Substitutions in a minibinder against a DUF5606 protein

The target was a DUF5606 domain-containing protein from Bacteroidota, possibly one domain of a longer chain.

Target sequence: MRIREIVAISGMGGLFKVEGQKVNGLIVTSLAEGWTKFVSNRQNMFSPLDNISIYTDADNVELADLFLDIHAKMAEHPAPDSNADGAALRNWFLAILPTHDQEKVYTSDIKKIIKWYHILNEHGIIDDEIKARAEEEASGNKEVTEEKGSEQ

The site included a strand near the target's C-terminus, around K142 to K148, and a surface formed by Q21, L26, F46 and the stretch from D50 to Y55. The binder was a 91-residue minibinder.

Starting binder: NEEEEEEEWKYLEREAKEVAKYFEKEARKKGEEITRVKARFFKEGDDLIVQIKFHFRGLRQPASIYVYNDGRIIMFANYKPYSYSLDEFLQ

The two are predicted to dock like this:
Amino acid sequence: MRIREIVAISGMGGLFKVEGQKVNGLIVTSLAEGWTKFVSNRQNMFSPLDNISIYTDADNVELADLFLDIHAKMAEHPAPDSNADGAALRNWFLAILPTHDQEKVYTSDIKKIIKWYHILNEHGIIDDEIKARAEEEASGNKEVTEEKGSEQ
Amino acid sequence: NEEEEEEEWKYLEREAKEVAKYFEKEARKKGEEITRVKARFFKEGDDLIVQIKFHFRGLRQPASIYVYNDGRIIMFANYKPYSYSLDEFLQ
Repeated sequence: MRIREIVAISGMGGLFKVEGQKVNGLIVTSLAEGWTKFVSNRQNMFSPLDNISIYTDADNVELADLFLDIHAKMAEHPAPDSNADGAALRNWFLAILPTHDQEKVYTSDIKKIIKWYHILNEHGIIDDEIKARAEEEASGNKEVTEEKGSEQ
Repeated sequence: NEEEEEEEWKYLEREAKEVAKYFEKEARKKGEEITRVKARFFKEGDDLIVQIKFHFRGLRQPASIYVYNDGRIIMFANYKPYSYSLDEFLQ
């Protein structure tokens, strides 16, 4: 299961695997509860985790990449409980991403990132993502990035 | 075979470039400023796929387009999913 298959849904807790796409919404499976149902795009907003960026003082960081960094750094910088006070959350996130924009990244966002990391890790999705990226690189499949430098 | 797959990748890359050009043109018409375009090439089962991610200036979250070697296009933009054929998308 890849991070690109995972969405957050407005008004719904937890994370969801996209099972299918219809013209008017998504068929999703709740990772926490295991049910599968149709969720309408008319009444809900979908945030694919692969489409979330974290604000920094420079280029924003993709959340999917950040989860892999959190995973790699977890032994040295263990995540606090998601209900820890704001200072503890902020200090931990500064150790993970020192350049994050502290005015745009709220402690509530940090809580959510911690909760989502644990859900993804417990379902083996972080390990799957690392493996899949390594296989894609080894097969000559590439990542091409083009910076658009004209807007300041 | 490897030669056939390589030709499919070349075809898919060309189609993905056309899709990206079209999306960037339509974004420009709407006054949306794209600051970065990232393309990732991968397989899923028998599918060859290019994911194209578009980053915008300001608070707007990225958009993603998945271009499949069979001509399917799936887009996530503005918190909504969209599905197209290649011909429909380039209309």

All structures and binding outcomes described here came from computation, not experiment. Each mutant was compared with the parent sequence, meaning the best design up to that point.

In the P81A mutant, the binder's predicted hold on the target was stronger. The proline, in the binder's fifth strand, had rested against target Q21, L26, N41 and F46. Alanine kept the L26 and F46 contacts and made a backbone hydrogen bond to N41. Proline lacks an amide hydrogen and restricts the backbone, so replacing it may have eased hydrogen bonding along this strand. P81A was carried forward.

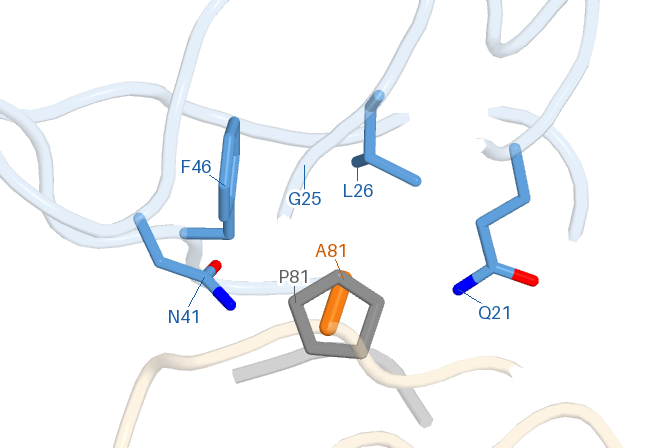
P81A near target Q21, L26, N41 and F46, with the old side chain gray, the new one orange and target residues blue. Each close-up shows one of several predicted models, with close polar atoms joined by dashes; only those that persist from model to model count as bonds in the text.

Applied to this binder, K53S was predicted to be detrimental to binding. From the second strand, lysine had reached the backbone of target D50 and formed a salt bridge with target E62. Serine made no lasting contact, probably because it lacked the length and charge for this acidic patch. The parent sequence stayed.

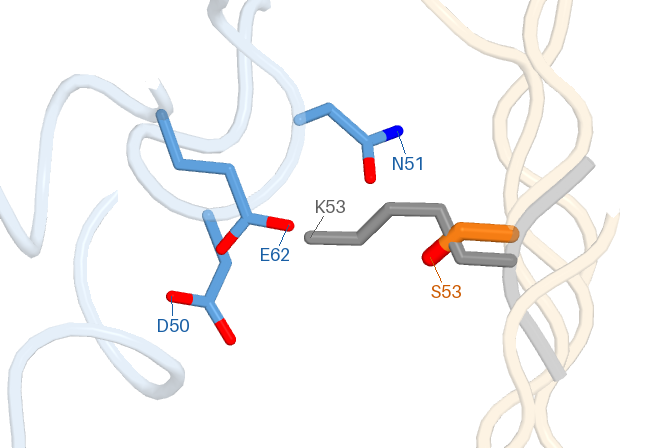
K53S near target D50, N51 and E62.

R36K/E44S/S83T weakened the modelled interaction and was set aside. In the first strand, lysine kept arginine's salt bridge to target E147 but lost the one to target D59. Serine at 44 traded a salt bridge with target R4 for a hydrogen bond to target E5. Threonine at 83 still bonded to the backbone of target K22 and also touched Q21. Lost charge pairs could explain the result, though no substitution could be blamed individually.

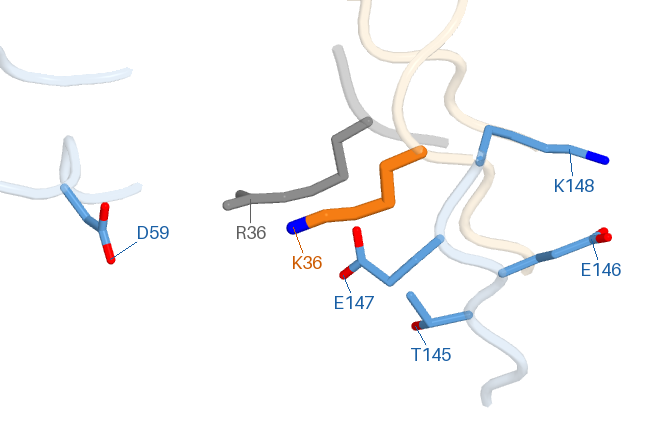
R36K near target D59, T145 and E147.

E44W was expected to bind more loosely than the parent sequence and was not kept. Tryptophan lay against target E5, removing an acid from beside another acid, but it gave up the salt bridge to target R4. That attraction apparently mattered more than the repulsion.

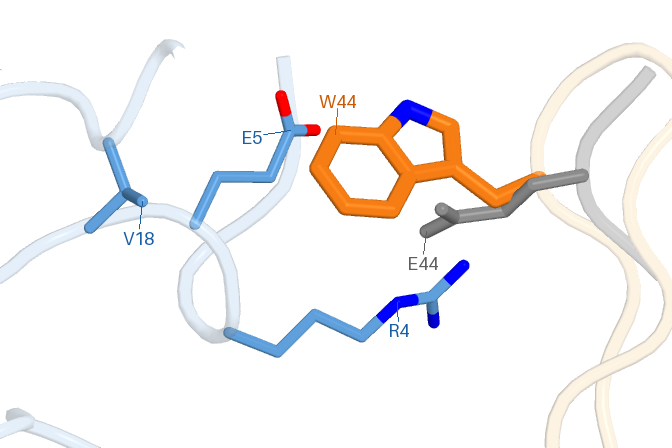
E44W near target R4, E5 and V18.

With Q51R/P62A/Y82K, the computed hold on the target was stronger. Arginine in the second strand turned a hydrogen bond with target D50 into a salt bridge. Alanine in the loop stayed against target N51 and added a backbone hydrogen bond to it, plausibly helped by the loss of proline. Lysine at 82 bonded through its backbone to target Q21, which tyrosine had only grazed. Binder R60 also engaged target S53, Y55 and D109. The credit could not be divided, and all three substitutions entered the parent sequence.

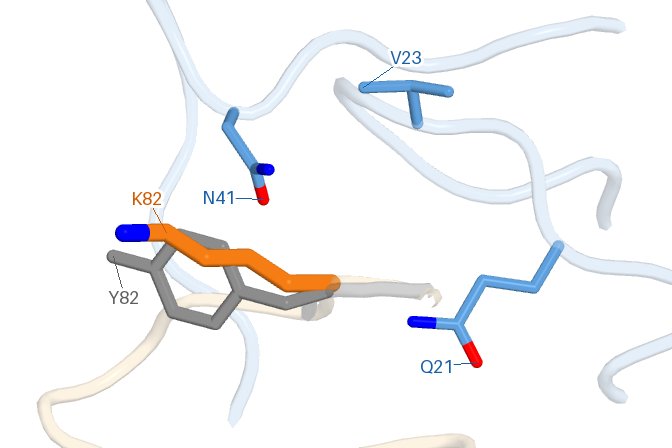
Y82K near target Q21, V23 and N41.

L59Y was predicted to be highly detrimental to binding and was dropped. This loop leucine had only brushed target Y55 and N60, and tyrosine likewise only brushed Y55. The contacts did not explain so large a loss.

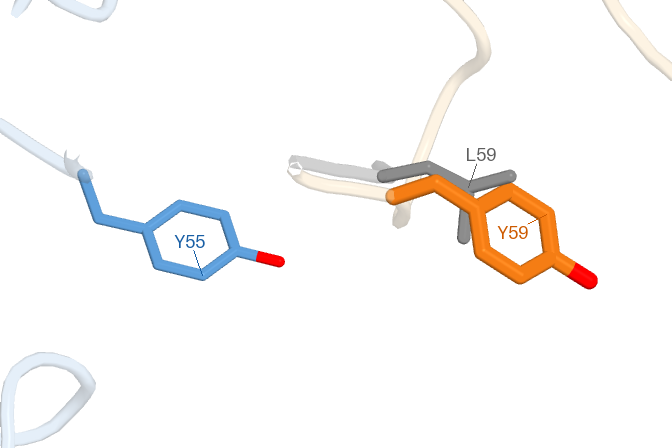
L59Y near target Y55.

E24D/Y79R weakened the predicted interaction, so the parent sequence stood. In the binder's helix, the shorter aspartate lost glutamate's salt bridge to target K148. Arginine in the loop at 79 preserved tyrosine's contact with target M45 and its backbone bond to F46. The shortened acid was the likelier cause, although it was not tested alone.

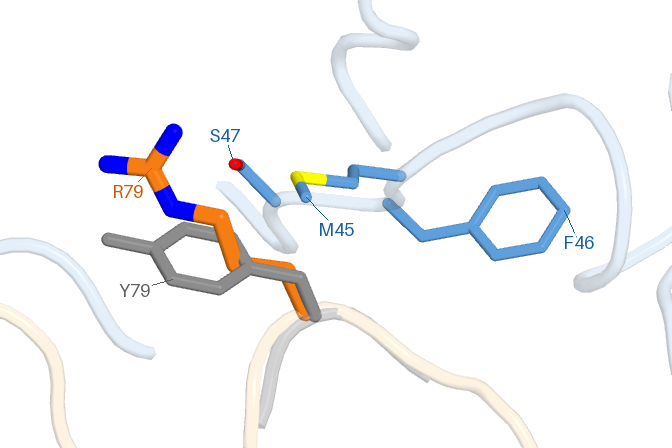
Y79R near target M45, F46 and S47.

V37G came out far looser than the parent sequence in the prediction and was discarded. Valine had paired its backbone with target E146 and leaned on K148. Glycine held neither contact, the binder shifted on the target, and binder E24 and T35 lost their bonds to K148. Valine favors an extended strand, whereas flexible glycine may have let the pairing unravel.

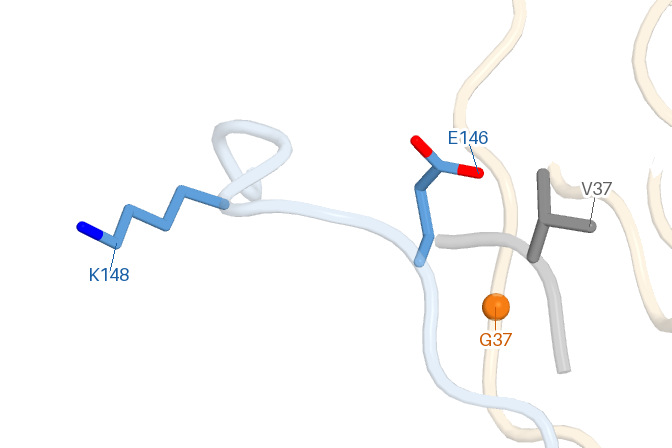
V37G near target E146 and K148.

In the R60N mutant, the modelled hold was stronger. Arginine in this binder loop had paired with the backbone of target S53, rested on Y55 and formed a salt bridge with D109. Asparagine gave up the salt bridge, kept the other contacts and added hydrogen bonds from its backbone to S53 and Y55. A close-fitting loop seemed to be worth more than the charge pair. R60N joined the parent sequence.

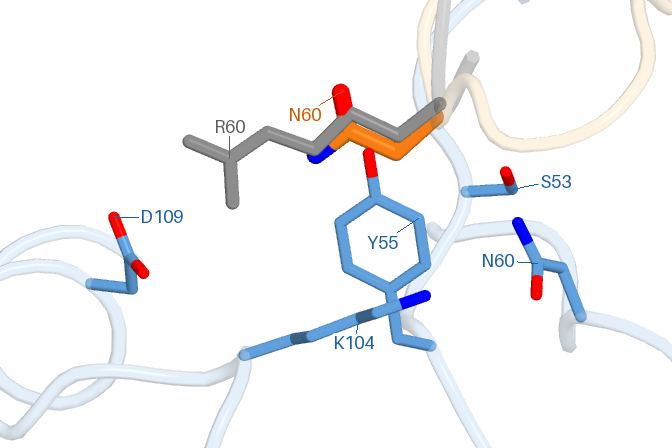
R60N near target S53, Y55 and D109.

On its own, R36K was predicted to be neutral for binding and was not adopted. Both side chains lay against target T145 and E147 and formed a salt bridge with E147, so either long, positive residue appeared to serve. Arginine had no bridge to target D59 in this parent sequence, so the result did not clear R36K of a part in the earlier triple mutant's decline.

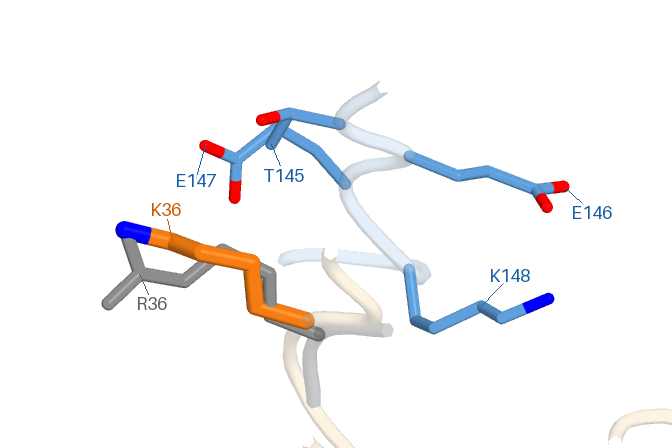
R36K near target T145, E146 and E147.

R57F/Y66F/S83A greatly weakened the computed interaction and was left behind. Phenylalanine in the loop at 57 lost arginine's contact with target S150. At 66, in the third strand, a faint contact with target R4 disappeared. Alanine at 83 lacked the hydroxyl that had bonded to the backbone of target K22. Each substitution removed a polar group, but their shares of the loss were unknown.

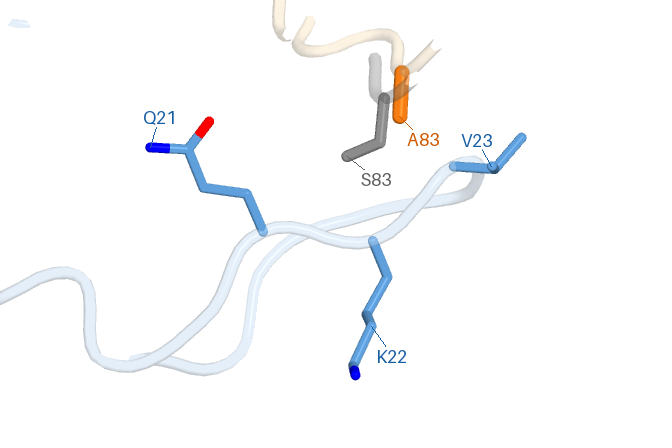
S83A near target Q21, K22 and V23.

T35I/Y79G was expected to bind more tightly than the parent sequence. Isoleucine kept threonine's backbone bond to target K148, added one to G149, and lay along G149, S150 and E151. Glycine at 79 lost the contact with target M45 but retained the backbone bond to F46. Longer strand pairing was a plausible source of the gain, though neither substitution was isolated. Both were carried forward.

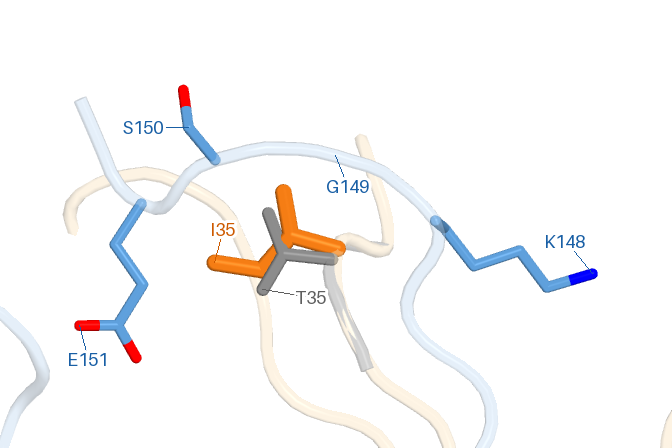
T35I near target K148, G149, S150 and E151.

With A81F, the predicted hold was weaker, and alanine stayed. In this parent sequence, alanine had paired with the backbone of target G25 and touched L26 and F46. Phenylalanine pressed against Q21, G25 and L26 but lost the G25 bond and the F46 contact, while binder S83 lost its bond to target K22. The ring probably crowded a spot where the backbones needed to approach closely.

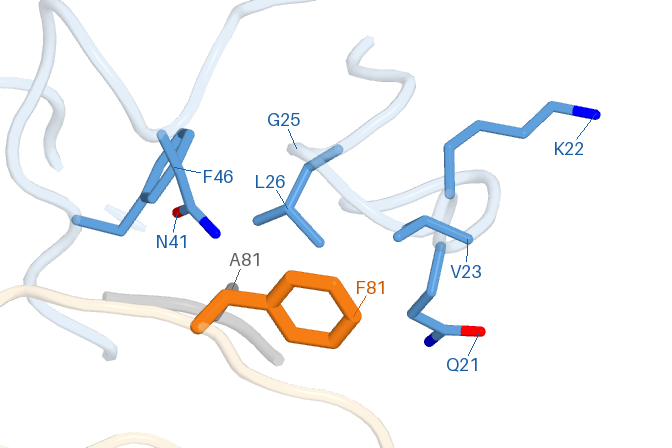
A81F near target Q21, G25, L26, N41 and F46.

Q61I was predicted to be neutral for binding and was not retained. The loop glutamine had scarcely reached target S47 and N51, whereas isoleucine settled against target I52. This new hydrophobic contact brought no evident net benefit.

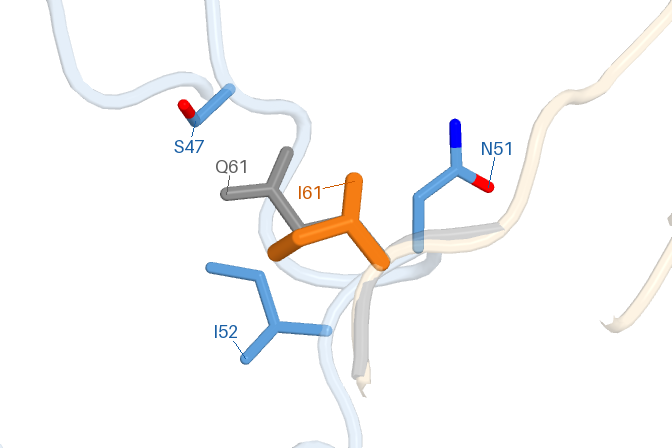
Q61I near target S47, N51 and I52.

L59Y, tried again, left the modelled interaction about the same and was not kept. Leucine's backbone bond to target N60 was lost, and tyrosine only skimmed target S53, Y55 and N60. The parent sequence had acquired R60N and T35I/Y79G since the earlier attempt, and the neighboring asparagine may have made the loop more tolerant.

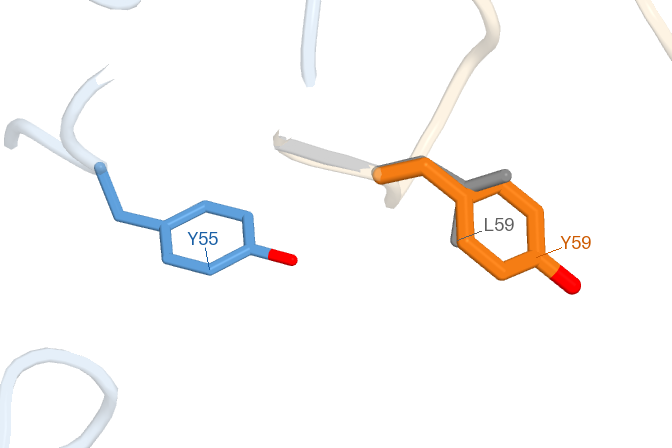
L59Y near target Y55.

V37I/S64V/K82L was expected to bind far more loosely than the parent sequence and was rejected. Isoleucine preserved the backbone pairing with target E146, and leucine at 82 made a backbone bond to target Q21. Valine at 64, in the third strand, replaced serine's hydrogen bond to target N51 with simple packing. Binder F42 and E44 also lost hold of target R4. These losses may have contributed, but the cause could not be assigned to one substitution.

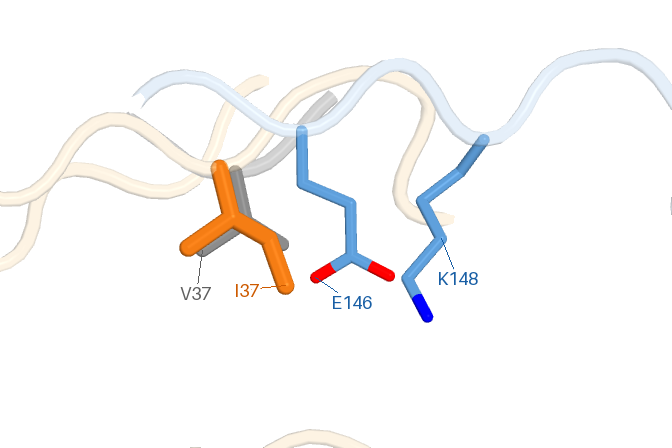
V37I near target E146 and K148.

The best design overall carried T35I/Q51R/R60N/P62A/Y79G/P81A/Y82K. It was predicted to bind far better than the starting binder, with a confidently modelled interface.

Final binder: NEEEEEEEWKYLEREAKEVAKYFEKEARKKGEEIIRVKARFFKEGDDLIVRIKFHFRGLNQAASIYVYNDGRIIMFANGKAKSYSLDEFLQ

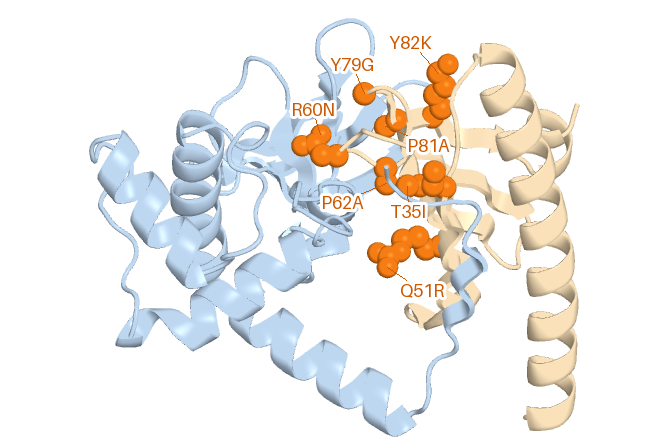
The final complex, with the target pale blue, the binder pale orange and side chains that differ from the start as orange spheres.

For this target, the predictions favored extensive backbone hydrogen bonding. Binder positions 35, 37, 39 and 41 paired with the target between K142 and G149, with strand-forming isoleucine at 35 and valine at 37. Binder N60 and A62 bonded to target S53 and N51, while positions 79 to 83 met target F46, N41, G25 and V23. Position 81 did best with a small side chain, beside target L26 and F46, and binder F76 covered target L26 and P48.

Around this framework, the favored designs matched charges: long positive side chains at binder 36 for target E147 and at 51 and 53 for target D50 and E62, and glutamates at 24 and 44 for target K148 and R4. They also kept serines at 64 and 83 and arginine at 57, although these were only changed in combinations. The predictions argued against glycine at 37, proline or a bulky ring at 81, and giving up the salt bridges at 44 and 53. Extra hydrophobic or aromatic surface at 59 or 61 offered no predicted gain.